The target is the protein archease from Candidatus Pacearchaeota.

Target sequence: MVTRKFEFLEHTADIKFRAYGSDLNEIFENSAYALKEVMVGGKVKGKNKKKFLIINPVSLRIDLKRLLYSFLEKFLILIDTEGQILAEIKKIKIDEKNGRLEAVFLTDNIKNYNTMTDVKAVTYNDMIVSKEKKFAQVVVDV

Starting minibinder sequence: SPARFAPYRDRVIAALEEKFSPRGISKEEFDRAVEREGLRGAADRDSLKARVRDVRSYLERLLQ

Modelled complex:
């Protein structure tokens, strides 16, 4: 016997963005800026210099989605381990053939900024990485 | 989801060790700090962040 006509279920909110660029380096760079903008709107001052090196597993060497996922996730890890939020990417170099990404970037203490949205995870859901169409599309859980 | 969180937590712990290893913290010292603060028991990102802060604080004291 049903005593109610309806109920609301909990649903995790998602944010989907497209990041554009003339090449893969710019597409990835602007994907990182989009992720930053979700969490902290507006300009972040570059106080600290950081570096990432990301290498896909051999079995996933040519997988650009895996490379983008790893790149974006490392910015979440940086917050969780060091309390640092992305300010500016100084250099990014993607060796697509070898599944390798190097980045040099600036950060600041995230406590200096008002956070807008807590991003819980980067996902593969509806992810697109297209050099031909000059964009990446990413869904993040909030 | 809890299933997705444990691998993320492991990657956070690995990244934390990578930061401290070149500064002279041995794997044994690092593992002891992780156990001391219950870092592997963190069940969500907020709890993880708080326990990482405690581990970092402890390790920084060892380096002084």
């Amino acid at each position: 016997m049903v005593t109610r006509k309806f109920e609301f279920l909990e649903h995790t909110a998602d944010i989907k963005f497209r990041a554009y660029g003339s090449d893969l380096n710019e597409i990835f760079e602007n994907s990182a800026y989009a992720l930053k903008e979700v969490m902290v709107g507006g300009k972040v001052k570059g106080k600290n210099k950081k570096k990432f090196l990301i290498i896909n597993p051999v079995s996933l060497r040519i997988d650009l989605k895996r490379l983008l996922y790893s790149f974006l996730e490392k910015f979440l890890i940086l917050i969780d381990t060091e309390g640092q939020i992305l300010a500016e990417i100084k250099k990014i170099k993607i060796d697509e053939k070898n599944g390798r990404l190097e980045a040099v970037f600036l950060t600041d203490n995230i406590k200096n900024y008002n956070t807008m949205t807590d991003v819980k995870a980067v996902t593969y859901n509806d992810m697109i990485v297209s050099k031909e169409k000059k964009f990446a599309q990413v869904v993040v859980d909030v | 989801s809890p299933a997705r969180f444990a691998p993320y937590r492991d990657r956070v712990i690995a990244a934390l060790e990578e930061k401290f290893s070149p500064r002279g913290i041995s794997k044994e010292e690092f593992d002891r700090a992780v156990e001391r603060e219950g870092l592997r028991g963190a069940a969500d990102r907020d709890s993880l962040k708080a326990r990482v802060r405690d581990v970092r604080s402890y390790l920084e004291r060892l380096l002084q």

All structures and changes in binding described here are computed predictions, and none has been measured.

The first mutant applies Y8L/A15V/K19R/R56K to the starting binder. Binder Y8 lies against target E73, L76 and I77, with hydrogen bonds to D80 and the L76 backbone. Binder A15 grazes target I77 and T81, K19 pairs with target E82, and R56 bonds to the target backbone at T81. The mutant underperforms badly in silico, so the starting sequence remains the working design. It cannot be placed reliably on the target, possibly because leucine lacks tyrosine's ring and hydroxyl.

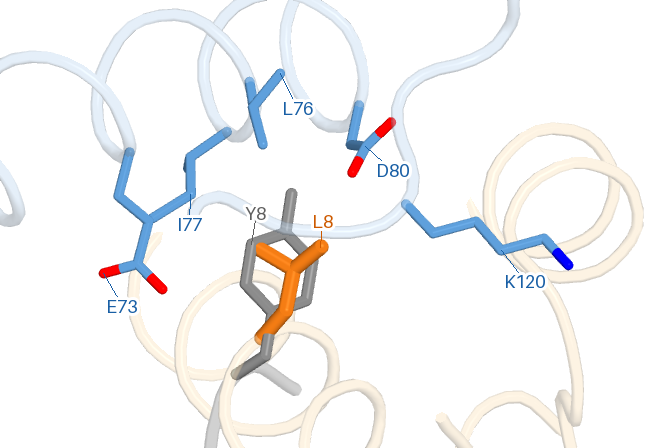
Y8L, with the old side chain in gray, the new one in orange and target E73, L76, I77, D80 and K120 in blue. Dashes in these pictures mark polar contacts in a single prediction; the description keeps to bonds found in a majority of the models.

Y8E/L16V replaces the same tyrosine and shortens binder L16, which only brushes target T81. Predicted affinity is far lower, and no dependable binding mode emerges. A glutamate near target E73 and D80 would probably be repelled, besides giving up aromatic packing.

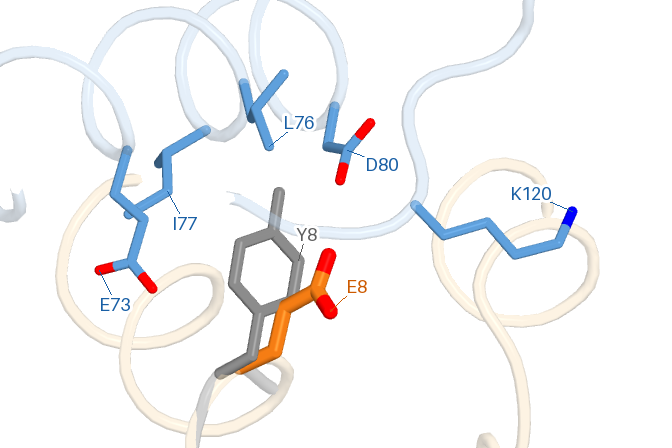
Y8E, laid onto the earlier design's pose, with target E73, L76, I77 and D80.

A15T/K49R alters binder A15, in helix 1 at the fringe of target I77 and T81, and K49, in helix 3 against target D80. The predicted effect is positive, and both changes enter the working design. T15 now rests on target I77 and T81, while R49 contacts target I79 and forms a salt bridge with D80. Threonine's added bulk, arginine's fit to a carboxylate or both may account for the gain.

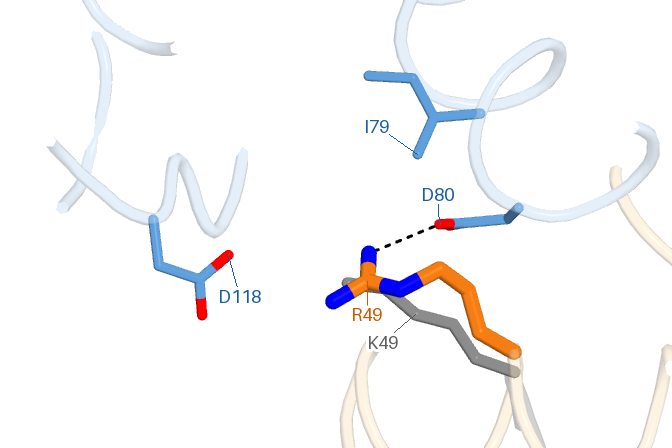
K49R beside target I79, D80 and D118.

In R4E/K19E/R45T/D46W, the outgoing R4, K19 and R45 form salt bridges with target D141, E82 and D80, respectively. R45 also bonds to the target backbone at L76 and V119, and binder D46 sits near the like-charged target D118. These changes are predicted to destabilize the complex severely, and its geometry becomes uncertain. Removing or reversing positive charges opposite an acidic surface is the likely cause.

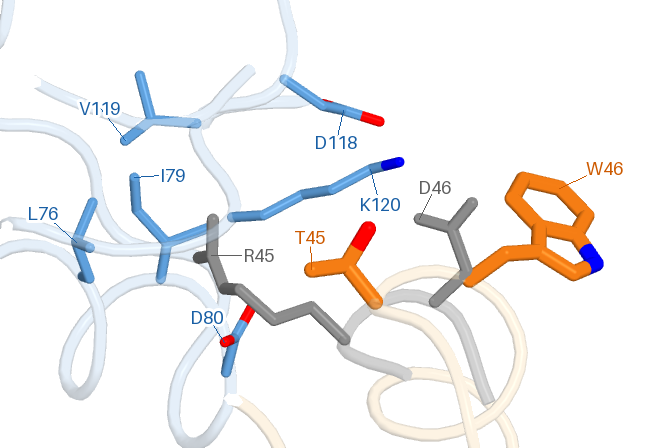
R45T/D46W with target L76, D80, D118, V119 and K120.

Y8R/V12F changes binder Y8, which now spans target E73, L76, I77 and D80, and V12, one helical turn away against target I77. This mutant is far inferior by the score and has no trustworthy placement. Positive charge may be a poor substitute for the tyrosine ring, or phenylalanine may crowd the target helix.

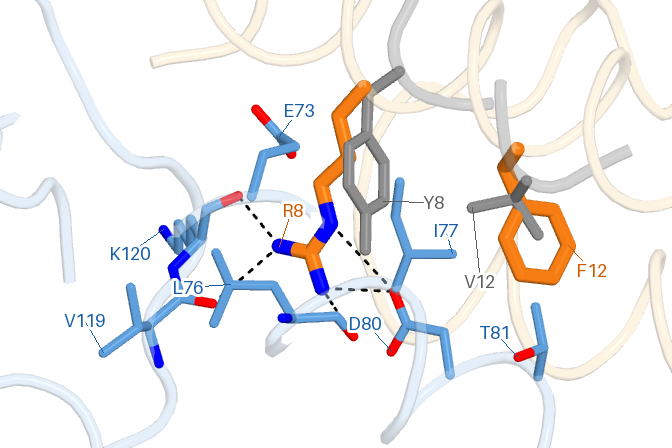
Y8R/V12F with target E73, L76, I77, D80 and T81.

R11M/V12Y replaces binder R11, the salt-bridge partner of target E73, along with the valine touching target I77. The predicted effect is strongly negative, and the binding mode is unresolved. Keeping Y8 is therefore not enough: the lost charge pair, the bulky ring at position 12 or both could disrupt the fit.

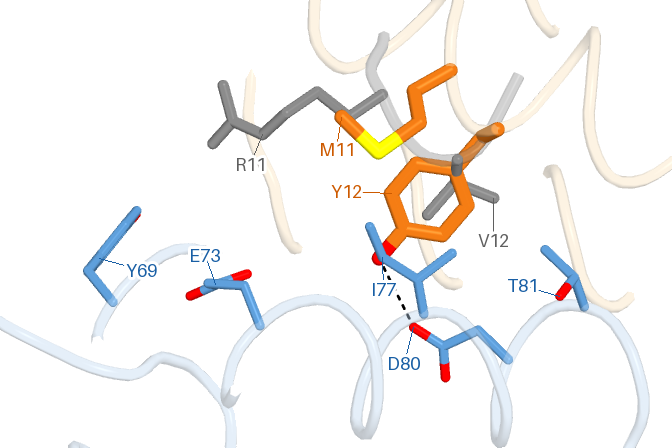
R11M/V12Y with target Y69, E73, I77, D80 and T81.

R4E/Y8A/V52I/R56E involves the R4 salt bridge to target D141, the Y8 contacts with the target helix, and binder V52 and R56, which both meet target T81. The mutant underperforms the working design by a wide margin in silico. No reliable complex is obtained, plausibly because alanine vacates the tyrosine's site while the new glutamates face an acidic partner.

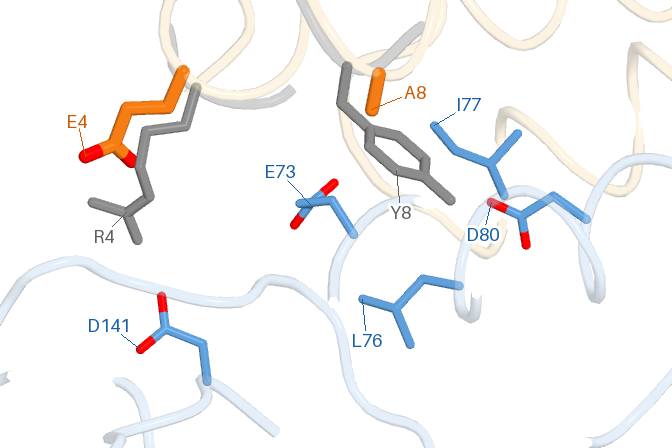
R4E/Y8A with target E73, L76, I77, D80 and D141.

In P7G/S47T/D54G/R56K, only R56 starts with a steady contact, its hydrogen bond to the backbone of target T81. The combination is predicted to stabilize the complex and becomes the working design. K56 keeps that bond. Elsewhere, binder L16 settles against target T81 and R49 gains a salt bridge to target D118, while R45 loses its packing with target K120. A small repositioning of the helices may be responsible, but contacts at the changed positions do not explain the gain.

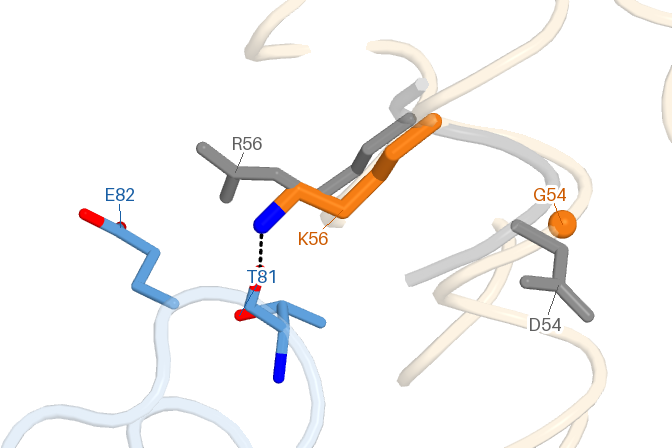
D54G/R56K with target T81 and E82.

R4L/Y8F/K19Y/L48M removes the charge that pairs with target D141 and the hydroxyl that bonds to target D80 and the L76 and I77 backbone. Binder K19 now only skims target T81 and E82, as L48 does target D80. Predicted affinity is much lower. F8 preserves the ring contacts and M48 leans on target D80, but the tyrosine's hydrogen bonds and the D141 salt bridge are gone. This suggests that packing cannot replace those polar interactions, although their separate contributions are unknown.

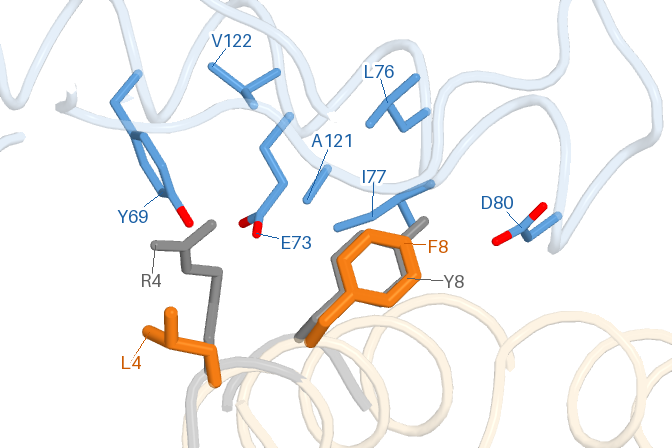
R4L/Y8F with target Y69, E73, L76, I77 and D80.

Y8F/V12K removes the same hydroxyl and exchanges the valine against target I77 for lysine. By the score, the result is greatly inferior, and its position on the target is uncertain. A charge beside the nonpolar target I77 may compound the loss of hydrogen bonds.

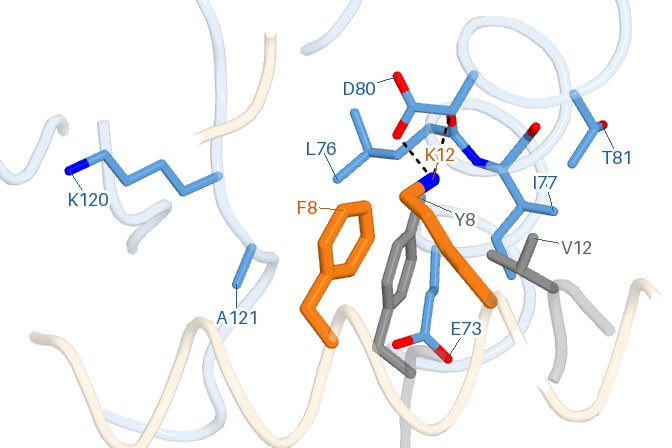
Y8F/V12K with target E73, L76, I77, D80 and T81.

G7A/D31L/A43D/R45Q alters three binder residues without lasting target contacts, plus R45, which bridges target D80 and D118 and bonds to the L76 and V119 backbone. The predicted effect is negative. Q45 makes hydrogen bonds to target D80 and V119, but the salt bridges and the L76 bond disappear. A shorter, neutral amide seems to do only part of arginine's job, though the other changes may contribute.

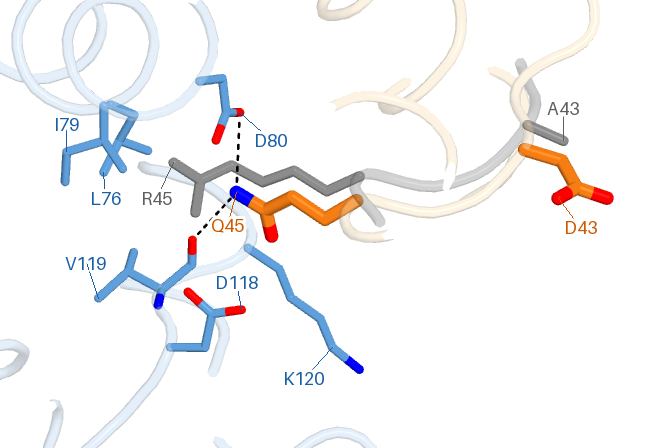
A43D/R45Q with target L76, D80, D118 and V119.

Y8E/V12L/L16Y/D46T changes the binder's tyrosine, V12 against target I77, L16 against target T81, and D46 near target D118. The mutant is predicted to destabilize the complex greatly and adopts no dependable orientation. Any relief of repulsion at position 46 is probably outweighed by the new acid at position 8 and the larger side chains along helix 1.

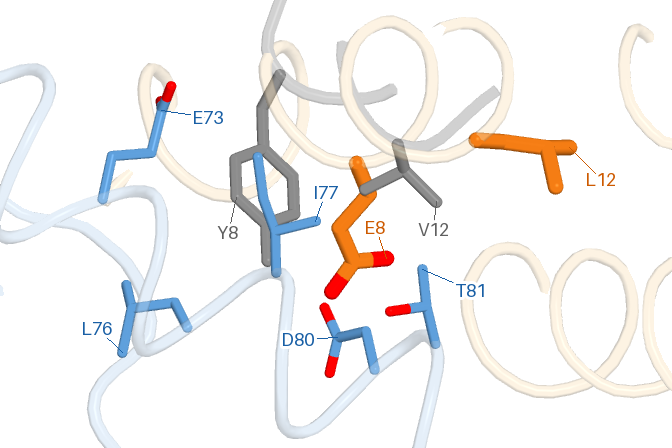
Y8E/V12L, laid onto the earlier design's pose, with target E73, L76, I77, D80 and T81.

Y8I/D46E swaps the ring lying along the target helix for a branched aliphatic group and lengthens the acid near target D118. It underperforms heavily in silico. I8 makes only glancing contact with target E73, D80, K120 and A121, and E46 has no steady partner. Binder V12 reaches target D80 and R45 finds the target backbone at K120, but R45 loses its bonds to target L76, D118 and V119. The tyrosine may thus help hold R45 in position.

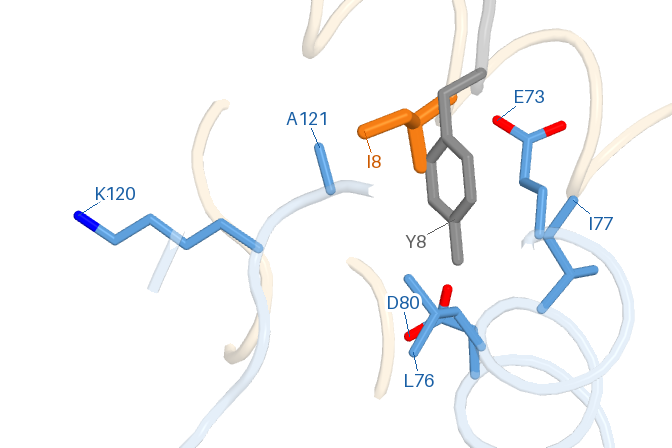
Y8I with target E73, L76, I77, D80, K120 and A121.

Y8W/R11L/L16V/R49H enlarges that ring, trims binder L16 beside target T81, and replaces the arginines paired with target E73 and with target D80 and D118. Predicted affinity is far below that of the working design. W8 covers the same target residues and bonds to D80, but not to the backbone. L11 touches target E73 and I77, V16 still meets target T81, and H49 hydrogen-bonds to target D80, while V12 loses target I77. The missing salt bridges and backbone bonds probably matter more than the packing retained.

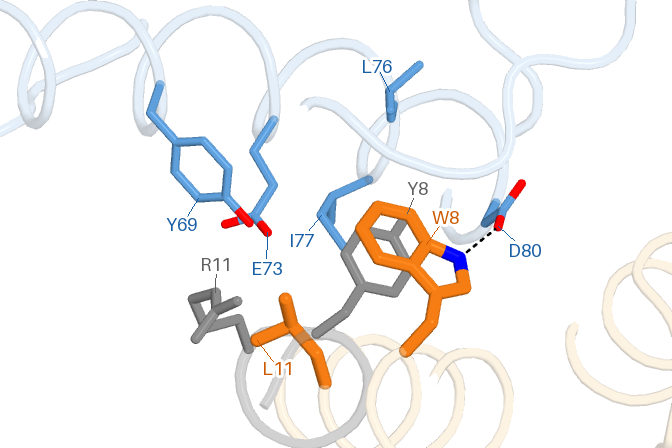
Y8W/R11L with target Y69, E73, L76, I77 and D80.

Y8R/R11M/R45K/L48H replaces binder Y8 and R45, which both engage target L76 and D80, together with R11 opposite target E73 and L48 at the edge of target D80. The predicted effect is sharply negative, with no credible binding mode. Disturbing several polar anchors together is a likely reason, but no single change can be blamed.

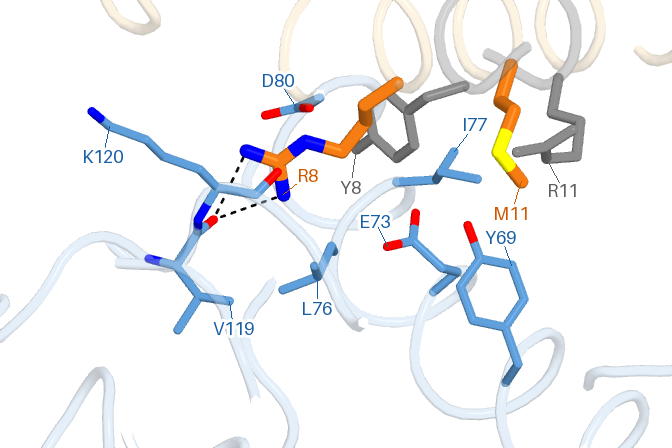
Y8R/R11M with target Y69, E73, L76, I77 and D80.

K19S/L48T shortens two peripheral binder residues: K19, in faint contact with target T81 and E82, and L48, in faint contact with target D80. This mutant outperforms the working design in silico and takes its place. Neither new side chain touches the target consistently, and binder L16 no longer rests on target T81, so the contacts do not explain the improvement.

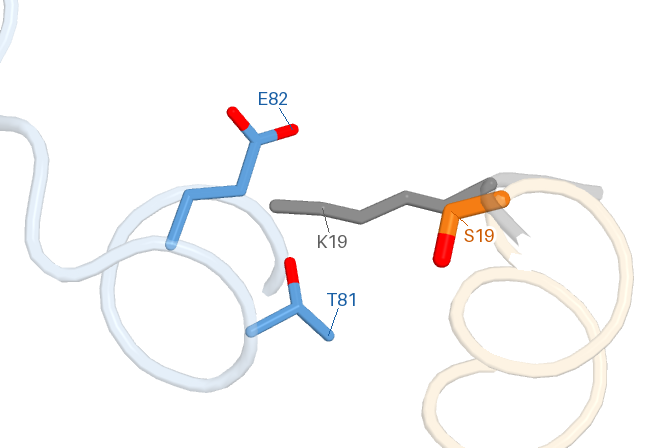
K19S with target T81 and E82.

R4K/R45K conserves charge at binder R4, paired with target D141, and at R45, which engages target L76, D80, V119 and K120. The mutant is far inferior by the score. K4 has no steady contact, while K45 keeps target D80, V119 and K120 but loses L76. Binder Y8 gains packing against target D80. Arginine's longer reach and broader hydrogen-bonding group appear to matter at one or both positions.

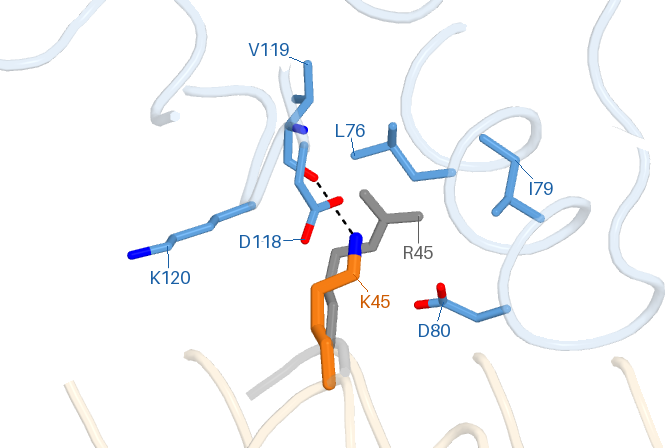
R45K with target L76, D80, D118, V119 and K120.

The best design overall carries P7G/A15T/K19S/S47T/L48T/K49R/D54G/R56K. Its predicted affinity is far higher than that of the starting binder, and its interface is modelled with confidence.

Final sequence: SPARFAGYRDRVIATLEESFSPRGISKEEFDRAVEREGLRGAADRDTTRARVRGVKSYLERLLQ

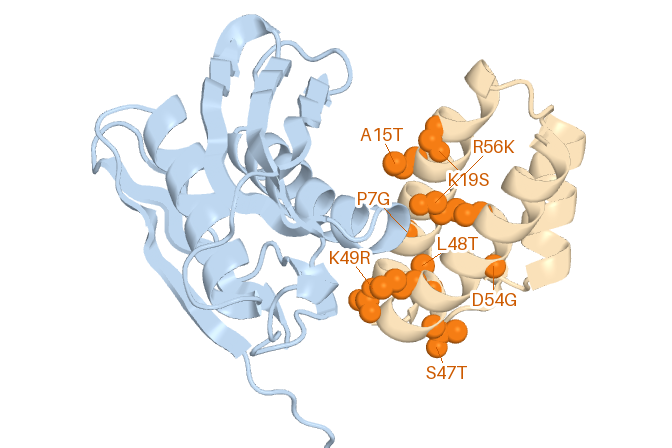
The whole final complex, with the target in pale blue, the binder in pale orange and side chains that differ from the start as orange spheres.

The predictions favor a binder that covers target L76 and I77 while supplying hydrogen bonds and positive charge to the surrounding acids and backbone. In helix 1, this means tyrosine at position 8, whose ring lies on the target helix and whose hydroxyl bonds to target D80 and the nearby backbone. Every mutant lacking it fares far worse in silico, although each also carries other changes. Compact side chains, valine at 12 and threonine at 15, suit target I77, and arginines at 4 and 11 pair with target D141 and E73.

In helix 3, the favored residues are arginine at 45, reaching target D80 and the L76 and V119 backbone, and arginine at 49, also paired with target D80. Either lysine or arginine at 56 can bond to the target backbone at T81. Small polar residues are accepted at binder positions 19 and 48.

The predictions argue against replacing the tyrosine, even with another aromatic residue, and against bulky or charged groups at position 12. They also disfavor acidic or neutral replacements for the salt-bridging arginines, and lysine at both 4 and 45, where conserving the charge is not enough.